The target is the N-terminal domain of a PhnA protein from Gammaproteobacteria: MSRGYDRHMERHHGLSLFGKDLVRRSGAHCELCDAQGVKLSIFEVPPVPNDPMLEHCVMICDICSEQINKPKSRDANHWRCLNGSVWSSEPAVKVLAIAMLQKIAEQESWAAELLEQVYLEPEESEWLAKVELP

The starting design is a 68-residue minibinder: NEEIEREIEQERRIIRQLMRELQELLAELKRAPNGEGARRIRKQMKAVLRDIKKAKKRLRRLQREAAQ

Predicted complex (target, then binder):
Amino acid sequence: MSRGYDRHMERHHGLSLFGKDLVRRSGAHCELCDAQGVKLSIFEVPPVPNDPMLEHCVMICDICSEQINKPKSRDANHWRCLNGSVWSSEPAVKVLAIAMLQKIAEQESWAAELLEQVYLEPEESEWLAKVELP
Amino acid sequence: NEEIEREIEQERRIIRQLMRELQELLAELKRAPNGEGARRIRKQMKAVLRDIKKAKKRLRRLQREAAQ
């Protein structure tokens, strides 16, 4: 379109290339709550890299996306799904799940207890420390 | 020292194996989430979680010793 480099178009194209890999990896389920038969979108776990990286991408449903982005409407019962997703073999899913668990643990004893049980590799702990959720 | 570092890595390997066992139990639970089979799987998961907790406690002790 324009002669100048459009960073938004390049970024969107890069993310779109991951779609098939993410659908295959997730089995077309939300990687946080395991919902199937729902619309899934790519969520980039912070800090978001300038160039899209598959290793930072998680497939989540609209409910999980809203529950992450709108803290006033967070529902602790929805986040009971973290009892499963904090154990994911995918680092991005695990780090995102534990970051969300930290928020829930501020008010919920079950989440605080689960948080004591999780295990993070050193690299994942370093990543988690950089994750900023609303 | 090298002995403490080897023990730290051994505990991390134990935790990784326990996490693989937990992931297998979670996959089984997804296939049959209700009933008597699911209760047995959850009981096994609690046992694995207790073992992870113990291994993490040993790991933290080793890490403190290494920092001295």

The binder's two helices lie against a site made of both helix and loop, comprising the target's W87 and its neighbours, the stretch from L115 to P122, and D34. Every structure and outcome here is a computed prediction, and none comes from an experiment. Each variant is made from the working design, the best so far, and compared with it.

## Position 53

What does K53V do in helix 2 of the binder, where the lysine has no steady target contact? The modelled interface improves, and the mutation is kept. V53 rests against the target's Q117, as binder L49 now does too. A compact nonpolar side chain probably offers that glutamine a firmer surface than a mobile lysine can.

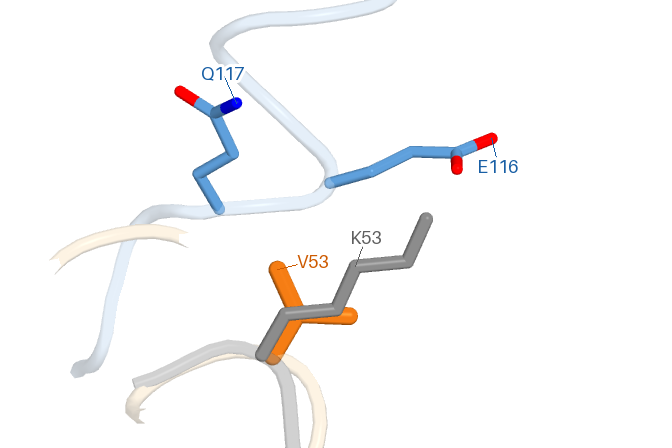
K53V beside target E116 and Q117, with the old side chain gray, the new one orange and target residues blue. Here and below, any dashes link polar atoms that lie close in one sampled model; the discussion ignores those that don't recur across predictions.

## Positions 15 and 22

In helix 1, I15 touches the target's Y119 and L22 its W87, so what follows from I15L with L22A? The result is a predicted gain, and both carry forward. Each position keeps its partner, while binder R12, R16 and M19 add packing against target Y119, E121 and V118, respectively. The helix may settle closer, though neither mutation can be credited alone.

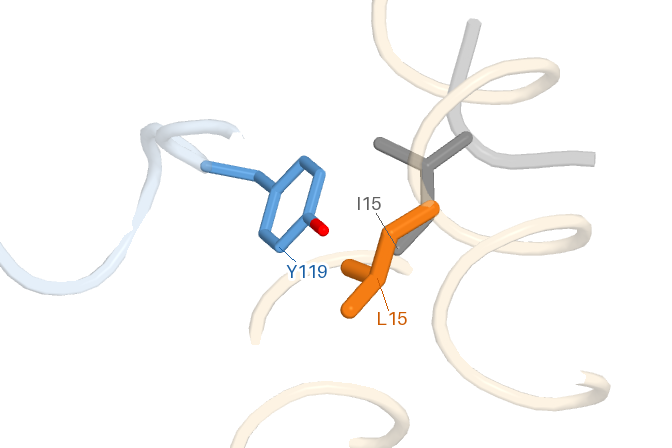
I15L beside target Y119.

## Position 36

Does reversing a charge with E36R matter, given that this helix 2 glutamate has no lasting target contact? The variant scores level with the working design and is set aside. R36 finds no partner either, and binder R12 leaves target Y119 at no evident cost.

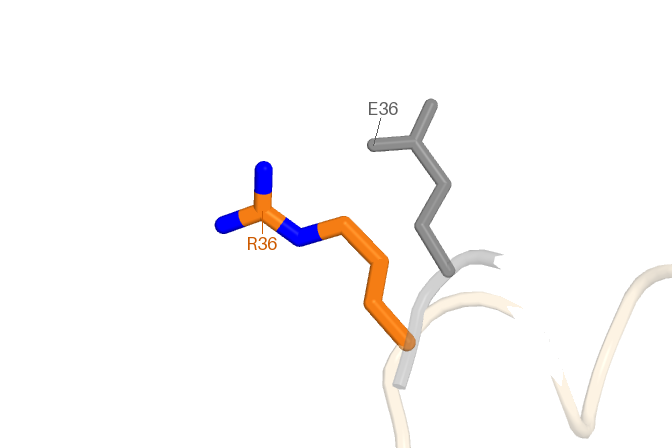
E36R, with no target residue near enough to draw.

## Positions 12 and 23

Binder R12 lies against target Y119 and P122, while Q23 touches target W87 and hydrogen-bonds to its backbone. How do R12K and Q23N fare together in helix 1? They bring a large predicted loss, with no reliable placement of the binder. Both preserve chemical character, so reach or shape may matter, but their effects are entangled.

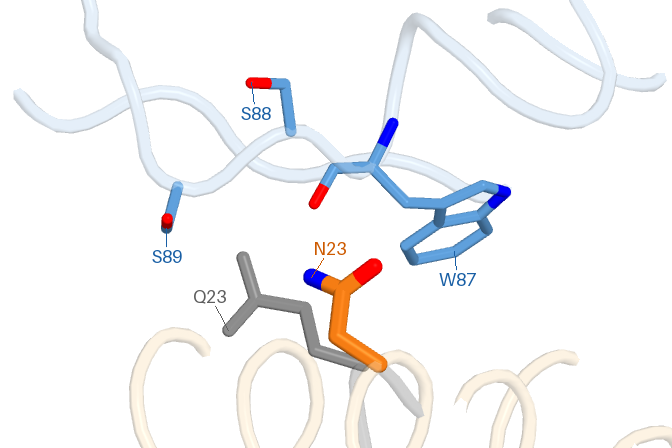
Q23N near target W87, S88 and S89, with the variant overlaid on the earlier design's pose.

## Position 23

What about Q23N alone, shortening the amide that bonds to the backbone of target W87? The modelled interface deteriorates, so glutamine stays. N23 only grazes target W87, S88 and S89. With one methylene fewer, it probably cannot reach the backbone.

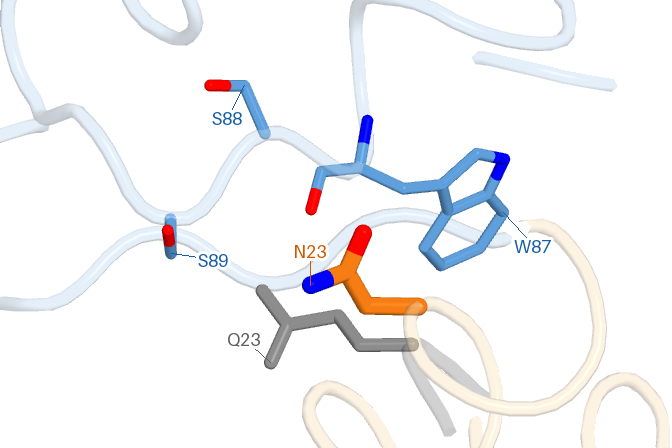
Q23N beside target W87, S88 and S89.

## Positions 10 and 19

In helix 1, Q10 has no regular partner, whereas M19 meets target W87, V118 and Y119. What comes of Q10E with M19V? This variant scores above the working design and replaces it. E10 stays free, and V19 retains W87 and Y119 but not V118. Binder R12 also stops packing against target Y119, and binder K56 against E116. These thinner contacts do not explain the gain.

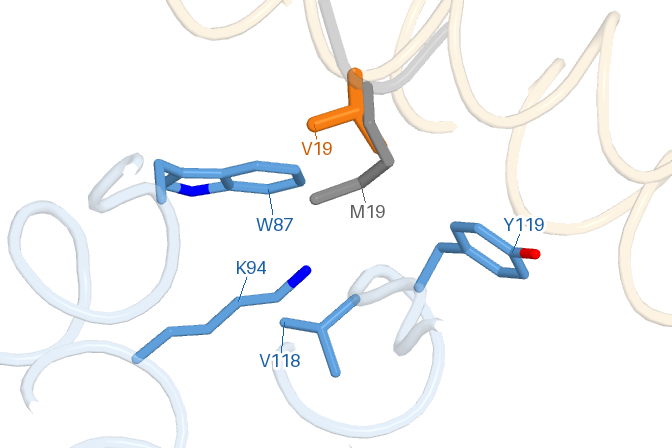
M19V among target W87, K94, V118 and Y119.

## Positions 23 and 56

Binder Q23 hydrogen-bonds to the target backbone at W87, and K56, in helix 2, does so at L115, E116 and V118. What happens with Q23Y and K56E? The variant falls far below the working design, and its position on the target becomes uncertain. Glutamate cannot donate hydrogen bonds to carbonyls as lysine does, and tyrosine may be too bulky, so either could be responsible.

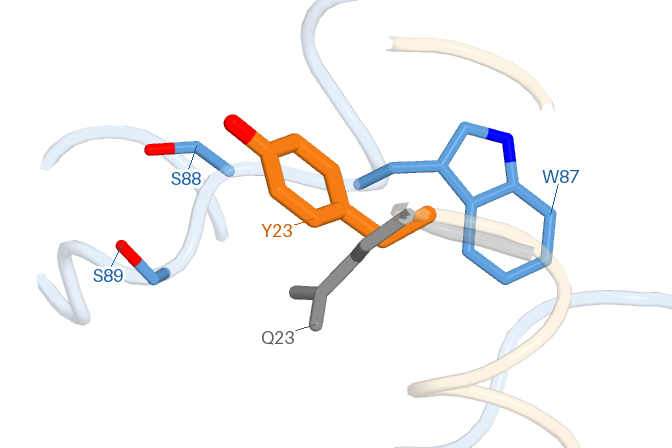
Q23Y near target W87, S88 and S89, overlaid on the earlier pose.

## Positions 10 and 37

Neither E10 nor G37 of the binder steadily touches the target, so what do the reversion E10Q and the helix 2 mutation G37E bring? The prediction hardly moves, and neither is kept. Both remain off the interface, though binder K56 again packs against target E116. This hints that M19V mattered more than Q10E earlier.

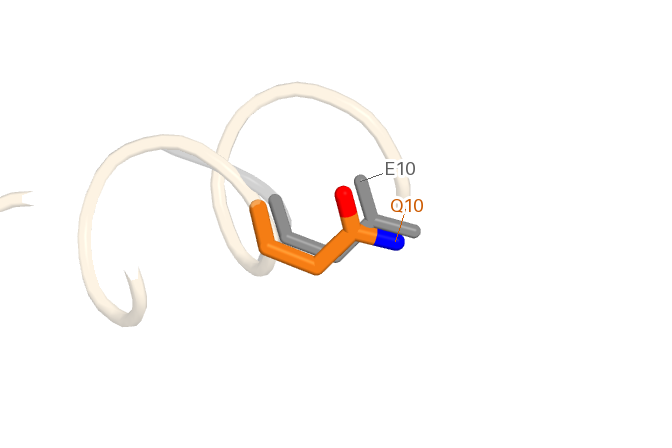
E10Q, with no target residue within drawing range.

## Position 26

How does the interface respond when L26E puts a charge in place of a helix 1 leucine resting on target W87? It scores about the same, and leucine stays. E26 lies against target G84 and W87. Binder V19 loses W87, while Q23 moves its backbone hydrogen bond to target S88 and touches S89. Glutamate's methylenes may partly stand in for leucine.

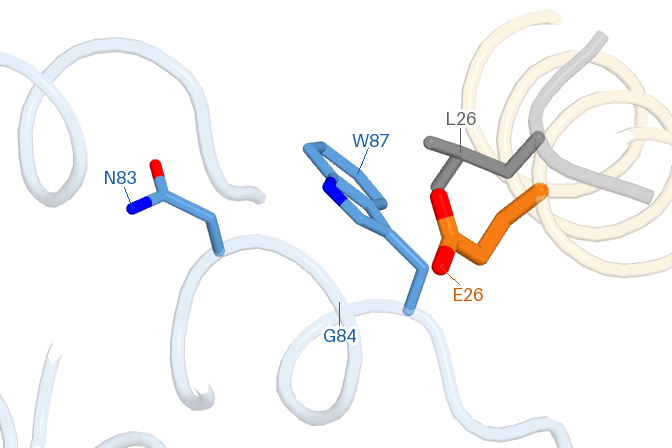
L26E beside target N83, G84 and W87.

## Positions 12 and 49

Binder R12 touches target P122, and L49, in helix 2, sits against target W87 and Q117. Where does R12M with L49E lead? The modelled interface deteriorates sharply, leaving no dependable arrangement. Burying a carboxylate at position 49 is a plausible cause, although that mutation is not tested alone.

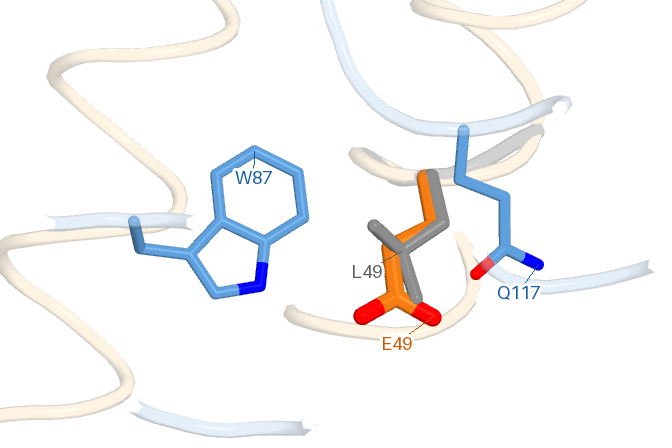
L49E near target W87 and Q117, overlaid on the earlier pose.

## Position 12

What if R12Q removes the charge from the binder residue that meets target P122? There is no clear predicted gain or loss, and arginine remains. Q12 merely brushes target Y119 and P122, suggesting that packing at this edge contributes little.

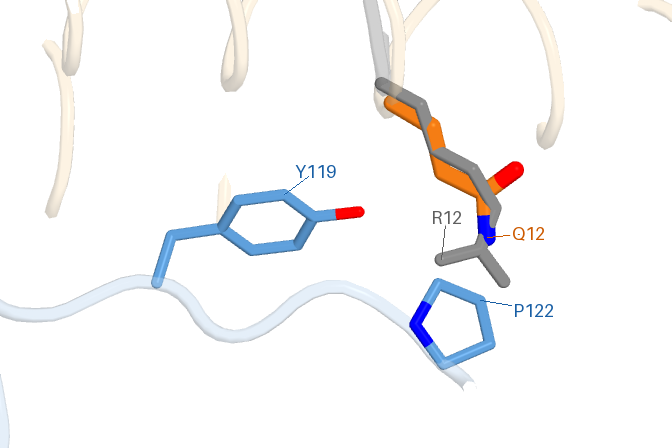
R12Q beside target Y119 and P122.

## Positions 52 and 60

Along helix 2, I52 contacts target W87 and Q117, and R60 just reaches target E116. Do I52L and R60Q shift the balance? The variant roughly ties with the working design, which stands. L52 keeps only W87 and Q60 has no steady partner, but binder V53 and K56 gain packing against E116, perhaps in compensation.

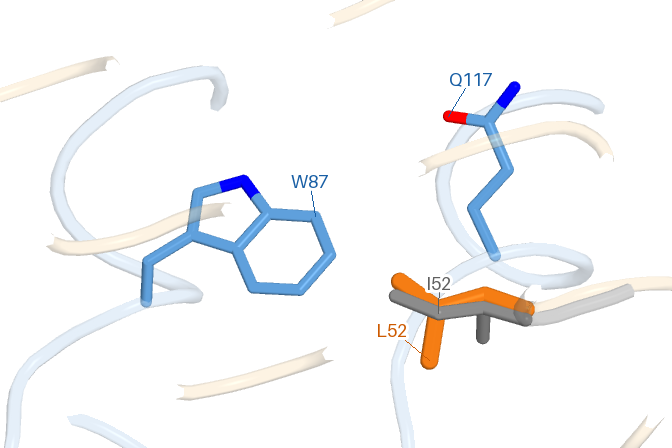
I52L beside target W87 and Q117.

## Positions 23 and 56 again

What do Q23I and K56Q do to the binder residues bonded to the target backbone, one at W87 and the other at L115, E116 and V118? The predicted loss is large, and no trustworthy pose emerges. Isoleucine's side chain cannot hydrogen-bond, and glutamine lacks lysine's charge and reach. Either or both may account for it.

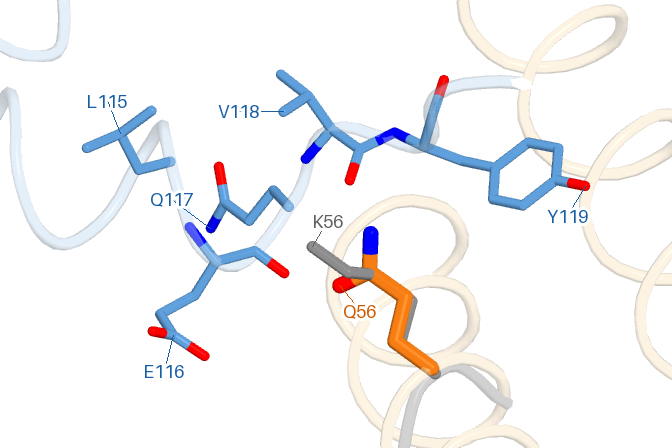
K56Q near target L115 through Y119, overlaid on the earlier pose.

## Positions 15 and 26

With binder L15 against target Y119 and binder L26 against W87, how does L15Y with L26T compare? It scores far below the working design and cannot be placed with confidence. Tyrosine may crowd its neighbours, or threonine, shorter and less suited to a helix, may cover W87 poorly.

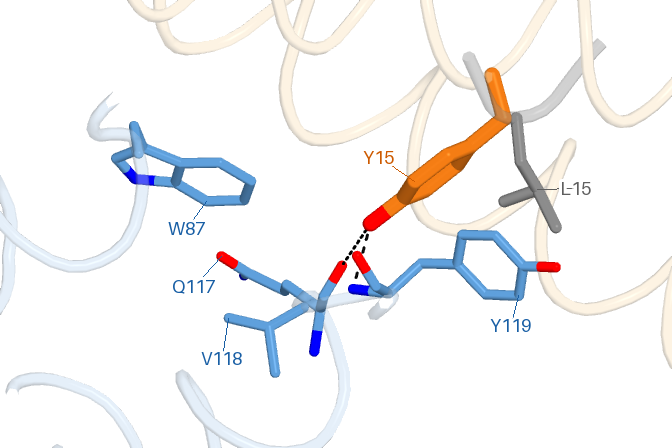
L15Y with target W87, Q117, V118 and Y119.

## Position 56

Binder K56 leans on target V118 as well as bonding to the nearby backbone. What does an aromatic ring, K56F, do there? This single mutation gives a large predicted loss and leaves the pose unresolved. Phenylalanine offers packing but no hydrogen-bond donor, which points to lysine's ammonium group as the important feature.

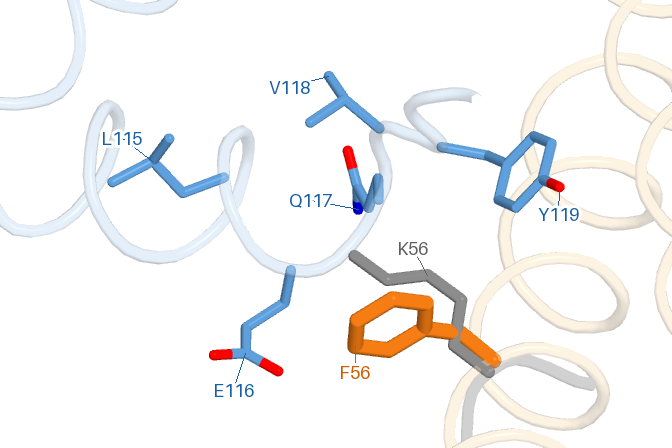
K56F near target L115 through Y119, overlaid on the earlier pose.

## Positions 15 and 56

Does the answer change if L15F, at the leucine touching target Y119, accompanies K56F at the backbone-bonding lysine? Again the modelled interface deteriorates severely, with no credible placement. K56F suffices for such a loss, so little can be inferred about L15F beyond its failure to compensate.

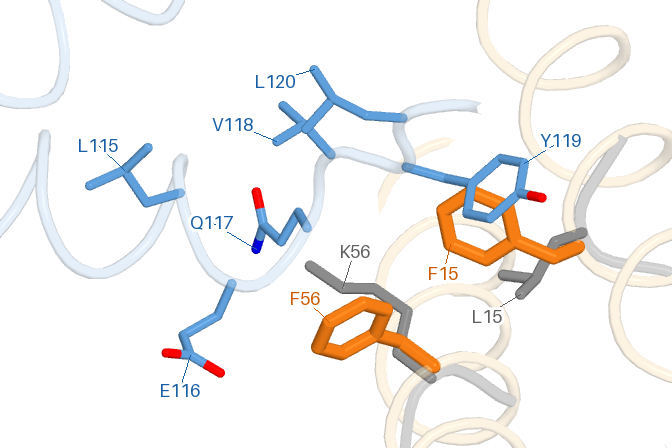
K56F and L15F near target L115 through L120, overlaid on the earlier pose.

## Position 60

What does R60K do, keeping the positive charge where the binder's arginine skims target E116? The prediction is essentially unchanged, and so is the working design. K60 makes no lasting contact, consistent with a peripheral position.

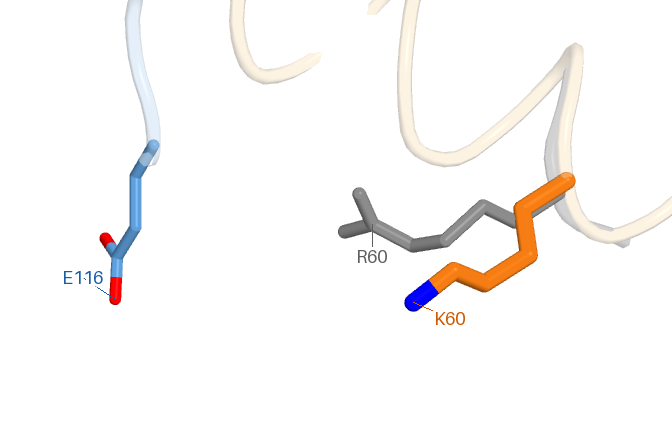
R60K near target E116.

## What the predictions favor

The best design carries Q10E, I15L, M19V, L22A and K53V, scores far above the start, and has a confidently modelled interface: NEEIEREIEEERRILRQLVREAQELLAELKRAPNGEGARRIRKQMKAVLRDIVKAKKRLRRLQREAAQ

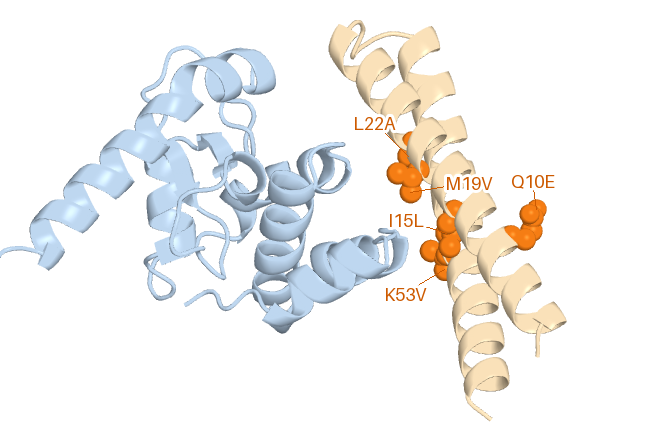
The whole final complex, with the target pale blue, the binder pale orange and side chains that differ from the start as orange spheres.

The predictions favor a binder that combines hydrogen bonds to the target's backbone with mostly nonpolar packing. Single mutations support lysine at binder position 56, bonding to target L115, E116 and V118, and glutamine at 23, long enough to reach the backbone of W87.

Around them, aliphatic side chains fit well. Binder V19, A22, L26, L49 and I52 surround target W87, L15 and V19 meet target Y119, and L49, I52 and V53 cover target Q117. Larger is not necessarily better, since the improving variants include smaller residues at 19, 22 and 53. Salt bridges from binder R16 to target E121 and binder K30 to target D34 flank this patch, though neither is tested.

Binder positions 10, 36, 37 and 60 appear tolerant, as do glutamine at 12, glutamate at 26 and leucine at 52. The predictions argue most directly against replacing K56 or shortening Q23. With less certainty, because these come only in pairs, they also disfavor a charge at 49, an aromatic ring at 15 and threonine at 26.